Q: The target is bacterial ribosomal RNA large subunit methyltransferase H: MNISVLTIGKLKSEPIQALVSDYLQRLQHYVRIEMVTVRNESEALTKIKSHDMLIVCDERGKQMTSLELSSFLEKQQLQATKRLCFFIGDAQGHSENLRSKAHALLSFSKMTLPHEFAHVVLLEQLYRAYTILKGEPYHK

The starting minibinder is: SNSYPGGLSEEEQMKELRRIFRNWVKEGVEEAAKEGSEEAVEELKKLRKDISKRFKKLQKKRMKENR

Structure prediction before any mutation:
Amino acid sequence: MNISVLTIGKLKSEPIQALVSDYLQRLQHYVRIEMVTVRNESEALTKIKSHDMLIVCDERGKQMTSLELSSFLEKQQLQATKRLCFFIGDAQGHSENLRSKAHALLSFSKMTLPHEFAHVVLLEQLYRAYTILKGEPYHK
Amino acid sequence: SNSYPGGLSEEEQMKELRRIFRNWVKEGVEEAAKEGSEEAVEELKKLRKDISKRFKKLQKKRMKENR
């Protein structure tokens, strides 16, 4: 299973880029994962294929525990899901059209998170979920 | 967004991002506690711990690079 994180626009904050890079490098141990930068939502839609599992990051989505996210990832692997796509909108959010195509909405908190920081939080949550799935201690 | 201040040095950006993140976690914990969700409180505390640790490691790395 491959994971793609679709994002509108480039990350501009240097500390954010560094944290994203660090978590991506750690995640390579568990899963093939990439960041995919798109210019707008229209381009994102062209890159999402019919066999992809689409998850949209939205504060109105389900607030999953680390155990729940770990179980979700295990389920996708057992179902032979080829690609799991996470979408993070820009500061303007995302359309109802994109939301309606999502298989699930994912939230990290009911509080609105700044757009670029959402990338760091998503990747930390994925990393934590994989360490649980593999039975590894996560003391950091 | 307010998490992306132009013209600041990397160190200044890091301080601002840490402040924003700590406030976001604090507000999230307060809301989860008000709703009685101890599970959400603990998840946010774990998230705070690790990302704060990553900020500290990044700060140490930048200090070594500037020697």

A: All structures and binding effects here are computed predictions, since none of these binders has been made or tested.

Q: Binder Glu43, in helix 2, lies against target Thr65 and hydrogen-bonds to Ser66. What is the verdict on Glu43 to Gln?

A: Neutral, as predicted, so the starting design stays the baseline. Gln keeps Thr65 and the Ser66 backbone bond, and trades the other Ser66 bond for bonds to target Gln125 and the Met64 backbone. Hydrogen bonding probably matters more here than charge.

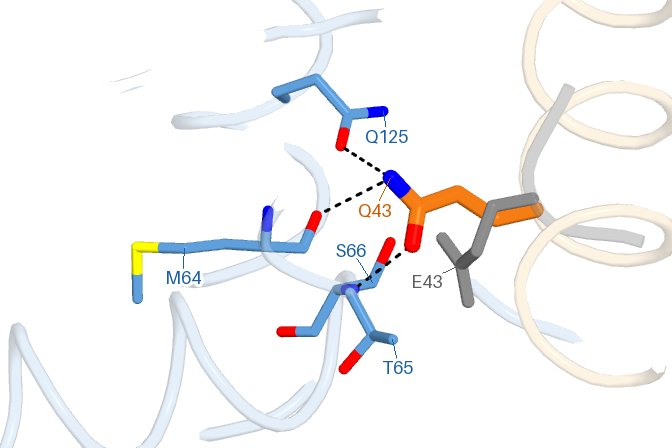
Glu43 to Gln (old side chain gray, new orange) beside target Met64, Thr65, Ser66 and Gln125 (blue). Each close-up shows one of several predicted models, with close polar atoms joined by dashes; the description keeps to bonds found in a majority of the models.

Q: Binder Leu47, also in helix 2, rests on target Val121 and Glu124. Tell me if Leu47 to Glu compromises binding.

A: Yes, predicted binding is badly compromised, and the mutation is dropped. The binder has no reliable placement. A carboxylate would be costly to bury against valine, and Glu124 would probably repel it.

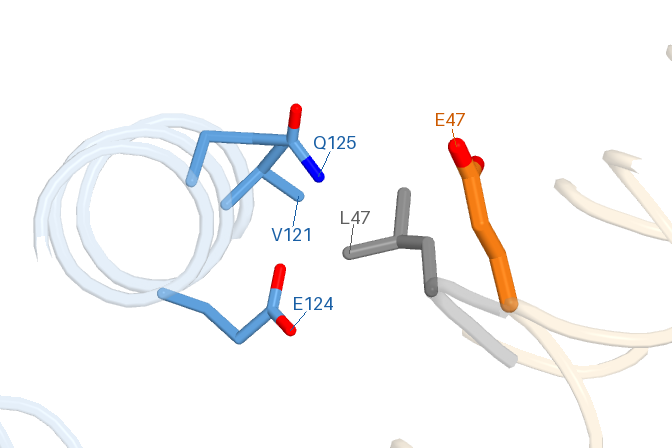
Leu47 to Glu, with target Val121, Glu124 and Gln125.

Q: In helix 2, Asp50 hydrogen-bonds to target Tyr23 and Tyr138, Ile51 touches target Phe117, Val120, Val121 and Glu124, and Arg54 forms a salt bridge with target Asp22. Would Asp50 to Glu, Ile51 to Asn and Arg54 to Tyr be a gain or a loss?

A: A large predicted loss, so the baseline stands. The new contacts are uncertain. Asn brings a polar group to a hydrophobic patch and Tyr cannot form the salt bridge, but the blame can't be divided.

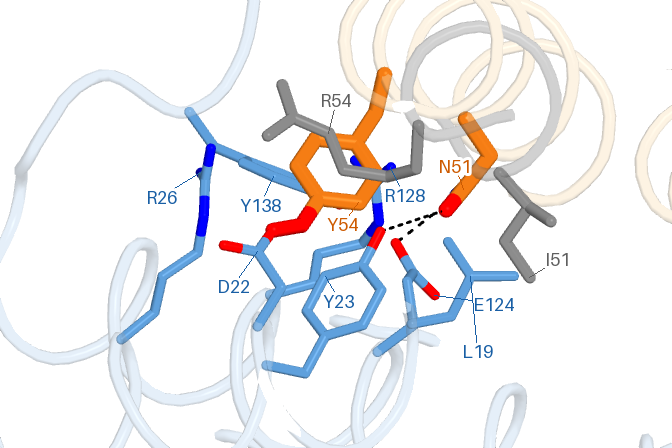
Arg54 to Tyr and Ile51 to Asn, with target Asp22, Tyr23, Arg26 and Glu124.

Q: Leu44, in helix 2, only grazes target Phe108 and Ser109. Does binding get worse or better with Leu44 to Phe?

A: Better, by prediction, and this becomes the baseline. Phe settles against Ser109. The larger ring probably fills space that leucine leaves open beside this target loop.

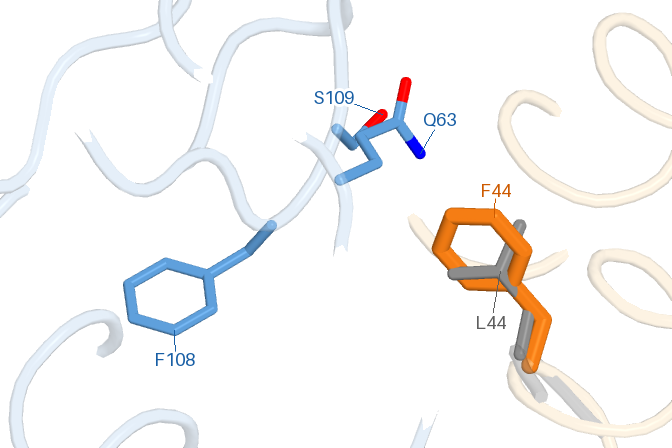
Leu44 to Phe, with target Gln63, Phe108 and Ser109.

Q: Binder Glu39 touches target Thr65, Phe44 touches Ser109, and Arg54 pairs with Asp22. Were the binder to carry Glu39 to Asp, Phe44 to Pro and Arg54 to Gln, how would it fare?

A: Likely far worse than the baseline, which stays. No dependable complex emerges. Proline may distort helix 2, while the ring and the salt bridge both disappear, so several causes are plausible.

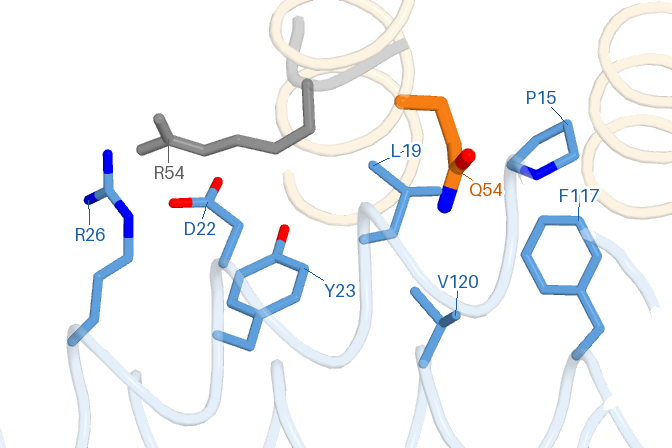
Arg54 to Gln, laid onto the earlier design's pose, near target Asp22, Tyr23 and Arg26.

Q: Binder Leu47, Ile51 and Phe55 line one face of helix 2, covering target Leu19, Phe117, Val120 and Val121, among others. What is the verdict on Leu47 to Arg, Ile51 to Leu and Phe55 to Leu?

A: Detrimental in the prediction, and none is kept. Arg47 forms a salt bridge with target Glu124 but nears the positive Arg128. Leu51 holds only target Tyr23 and Val120, and Leu55 scarcely reaches Leu19. Both lose Phe117, as does binder Phe21, so the new bridge probably can't repay the thinner hydrophobic packing.

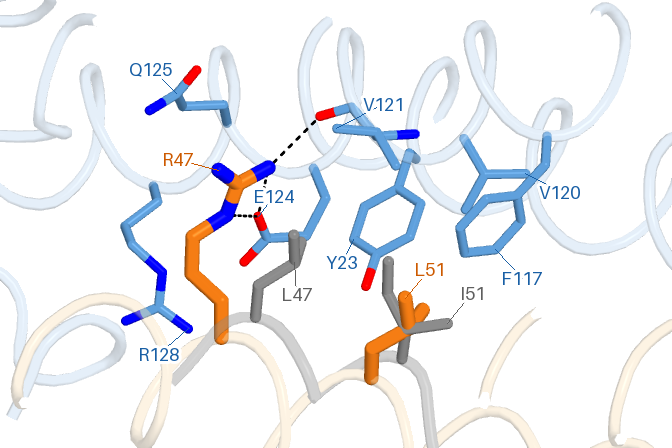
Leu47 to Arg and Ile51 to Leu, with target Phe117, Val120, Val121, Glu124 and Arg128.

Q: Gly28, in helix 1, has no steady contact, while Leu47 sits on target Val121 and Arg54 pairs with target Asp22. Tell me if Gly28 to Tyr, Leu47 to Trp and Arg54 to Met compromise binding.

A: Yes, severely, according to the prediction, and all are discarded. The binding position is unresolved. Two bulky rings may crowd the interface, and Met has no charge to offer Asp22, but no cause is isolated.

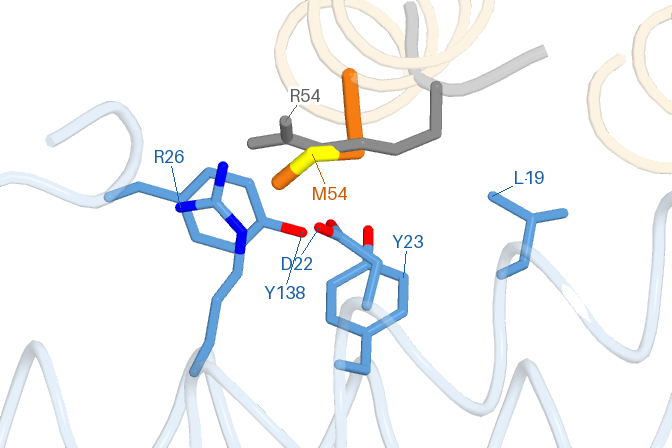
Arg54 to Met, with target Leu19, Asp22, Tyr23 and Arg26.

Q: Met14, in helix 1, leans on target Pro15. Would Met14 to Tyr be a gain or a loss?

A: A predicted loss, so Met stays. Tyr still touches Pro15, but binder Glu10 and Leu58 lose it, with Leu58 moving to target Leu19. The stiffer, larger side chain may unsettle how both helices meet the proline.

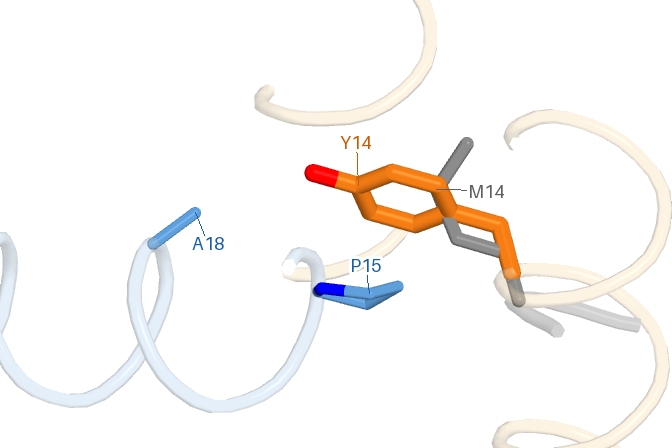
Met14 to Tyr, with target Pro15 and Ala18.

Q: In helix 1, Gln13 touches target Pro15 and Glu27 touches target Met111. In helix 2, Lys46 meets target His139 and makes a backbone hydrogen bond with target Arg128. Does binding get worse or better with Gln13 to His, Glu27 to Gln and Lys46 to Gly?

A: Worse, most likely, and the baseline holds. His13 adds a hydrogen bond to target Ser13 and Gln27 keeps Met111, but Gly46 only brushes the target, and binder Glu10 loses its packing. Glycine removes a side chain and tends to weaken helices, making it a suspect, though an unproven one.

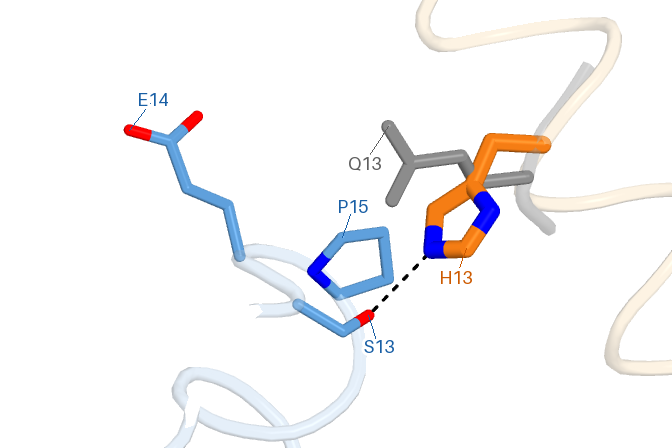
Gln13 to His, with target Ser13, Glu14 and Pro15.

Q: Binder Gln13 still meets target Pro15, Phe44 meets Ser109, and Lys46 meets Arg128 and His139. Were the binder to carry Gln13 to Phe, Phe44 to Thr and Lys46 to Asp, how would it fare?

A: Likely far below the baseline, so these are set aside. There is no trustworthy pose to read contacts from. Thr gives up the helpful ring at 44, and both Thr and Asp are poor helix formers, which may contribute.

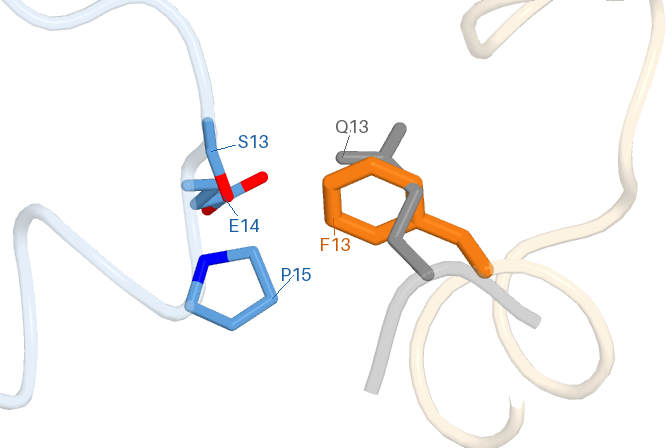
Gln13 to Phe, laid onto the earlier design's pose, near target Ser13, Glu14 and Pro15.

Q: Ser3, in the binder's opening loop, has no lasting contact with the target. What is the verdict on Ser3 to Leu?

A: Neutral in the prediction, and it isn't carried forward. Leu reaches target Pro114, but a contact from a presumably flexible end may add little.

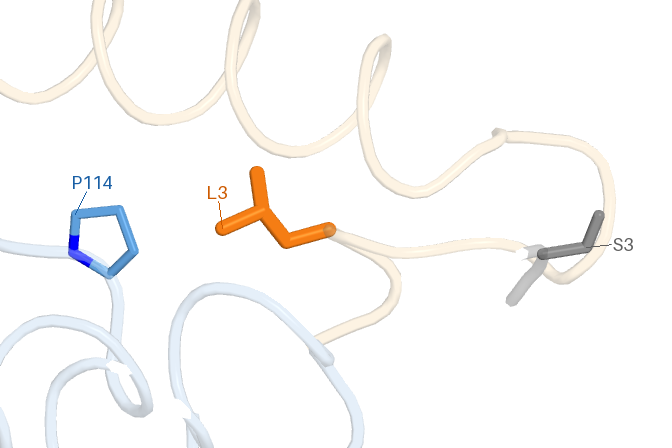
Ser3 to Leu near target Pro114, with the old binder laid onto the new pose.

Q: Tyr4, in that loop, touches target Ser13 and Glu14. Gly28 has no steady partner, and Lys46 meets target Arg128 and His139. Tell me if Tyr4 to Phe, Gly28 to Ser and Lys46 to Arg compromise binding.

A: They don't; they strengthen predicted binding and form the new baseline. Phe4 lets go of the target, while Ser28 hydrogen-bonds to target Ser109. Arg46 lies along Arg128 and His139 and bonds to the target's Lys140 backbone. Binder Asp50 swaps its tyrosine hydrogen bonds for a salt bridge with Arg128, perhaps offsetting the two adjacent positive charges, and binder Phe44 gains Phe108. The credit belongs to the set.

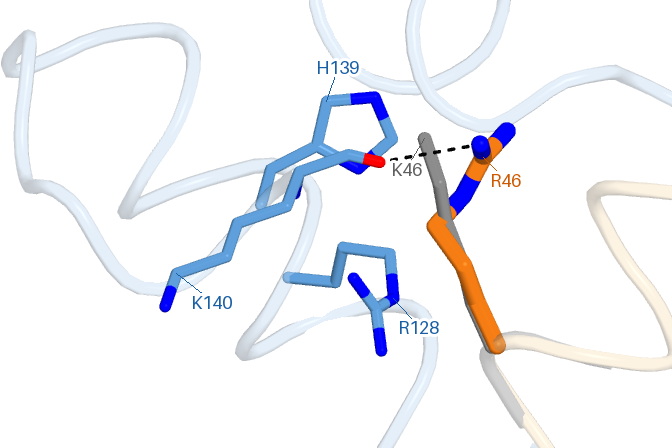
Lys46 to Arg, with target Arg128, His139 and Lys140.

Q: Binder Glu27 rests on target Met111. Would Glu27 to Met be a gain or a loss?

A: Neither one, as modelled, so the baseline is unchanged. Met touches the same residue. Glutamate's carbon stem may already supply much of that contact.

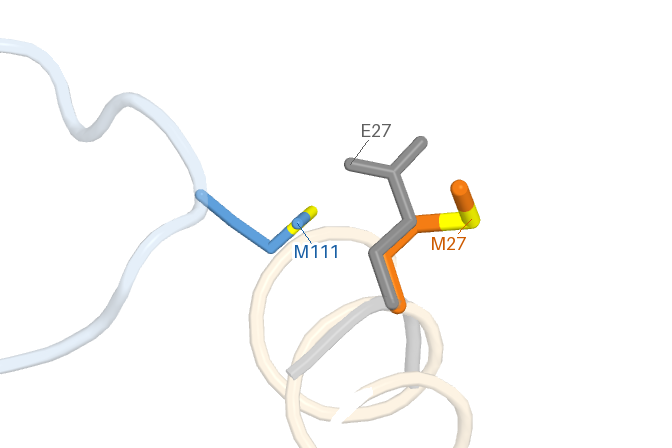
Glu27 to Met, with target Met111.

Q: In helix 1, Leu17 touches target Pro15, Ile16 and Phe117, and Glu27 touches Met111. Ala40, in helix 2, has no regular contact. Does binding get worse or better with Leu17 to Ala, Glu27 to Leu and Ala40 to Met?

A: Better, most likely, and all three join the baseline. Ala17 gives up only Ile16, Leu27 keeps Met111, and Met40 reaches target Gln63. Binder Trp24 also gains target Val121. A smaller residue at 17 may let helix 1 seat more closely while Met40 extends the interface, though neither change is seen alone.

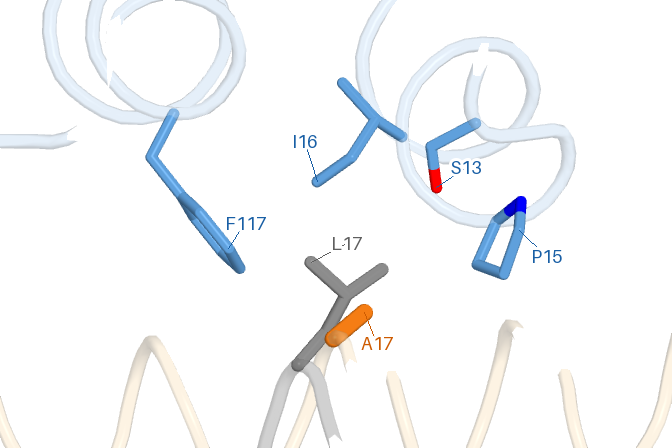
Leu17 to Ala, with target Ser13, Pro15, Ile16 and Phe117.

Q: Binder Gln13 touches target Pro15 and hydrogen-bonds to the Glu14 backbone, Leu27 touches Met111, and Ser28 bonds to Ser109. Were the binder to carry Gln13 to Phe, Leu27 to Glu and Ser28 to Gly, how would it fare?

A: Likely much worse than the baseline, which is retained. Phe13 moves to target Ser13 and Glu116, Glu27 keeps Met111, and Gly28 loses contact. Both hydrogen bonds go, and binder Phe55 leaves target Phe117, which together may explain the drop.

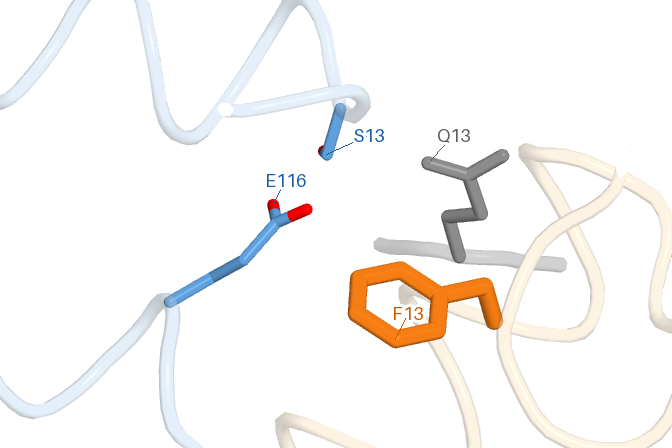
Gln13 to Phe near target Ser13 and Glu116, with the old binder laid onto the new pose.

Q: Binder Ala17 meets target Pro15 and Phe117, Arg46 meets Arg128 and His139, and Arg62, late in helix 2, skims Ala18. What is the verdict on Ala17 to His, Arg46 to Lys and Arg62 to Ile?

A: Detrimental, as predicted, so none is adopted. His17 hydrogen-bonds to target Ser13 but leaves Phe117, as does binder Ile20. Lys46 hardly reaches Arg128, and Ile62 makes no steady contact. Binder Asp50 gains a salt bridge with target Lys140, apparently too little to make up for the lost packing.

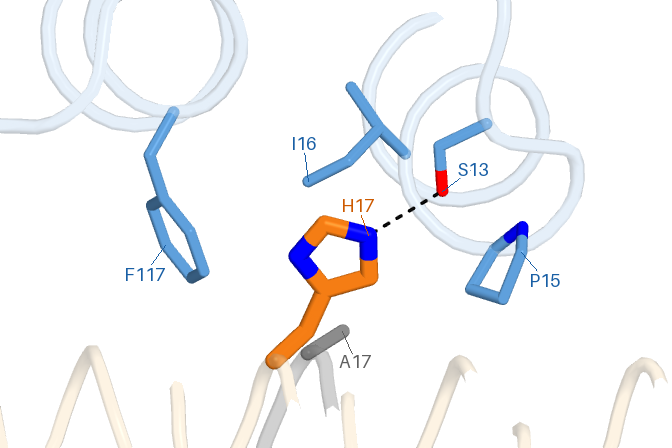
Ala17 to His, with target Ser13, Pro15, Ile16 and Phe117.

Q: Which design comes out best overall?

A: The one carrying Tyr4 to Phe, Leu17 to Ala, Glu27 to Leu, Gly28 to Ser, Ala40 to Met, Leu44 to Phe and Lys46 to Arg. It is predicted to bind far better than the start, with a confidently modelled interface: SNSFPGGLSEEEQMKEARRIFRNWVKLSVEEAAKEGSEEMVEEFKRLRKDISKRFKKLQKKRMKENR

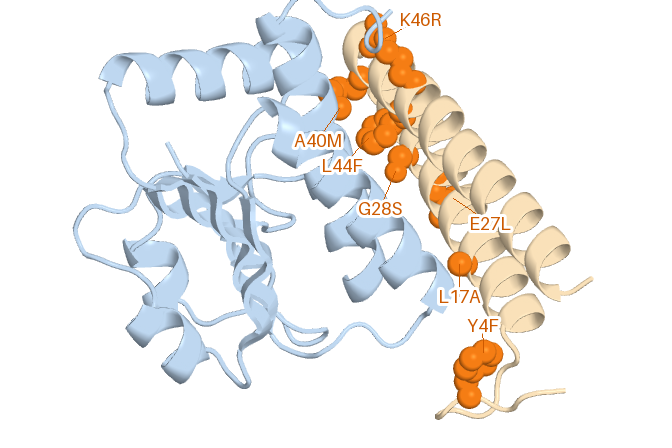
The final complex, with the target pale blue, the binder pale orange and side chains that differ from the start as orange spheres.

Q: What does this target want from a binder?

A: The predictions favor a hydrophobic center. Binder Ile20, Phe21 and Phe55 cover target Phe117, Leu47 and Ile51 meet Val121 and Val120, and Trp24 and Phe44 set their rings against Phe108 and Ser109. Phe44 is the only gain shown by a single mutation.

Around that center, they favor binder Arg54 paired with target Asp22, Asp50 near Arg128, and hydrogen-bonding side chains at 13 and 43. Ala17, Ser28, Met40 and Arg46 are supported only in combination, and position 27 accepts Glu, Met or Leu.

They disfavor Glu at 47 and Tyr at 14. With less certainty, they also warn against Phe at 13, replacing Arg54, putting proline or glycine into helix 2, and trading packing on target Phe117 for an extra polar contact.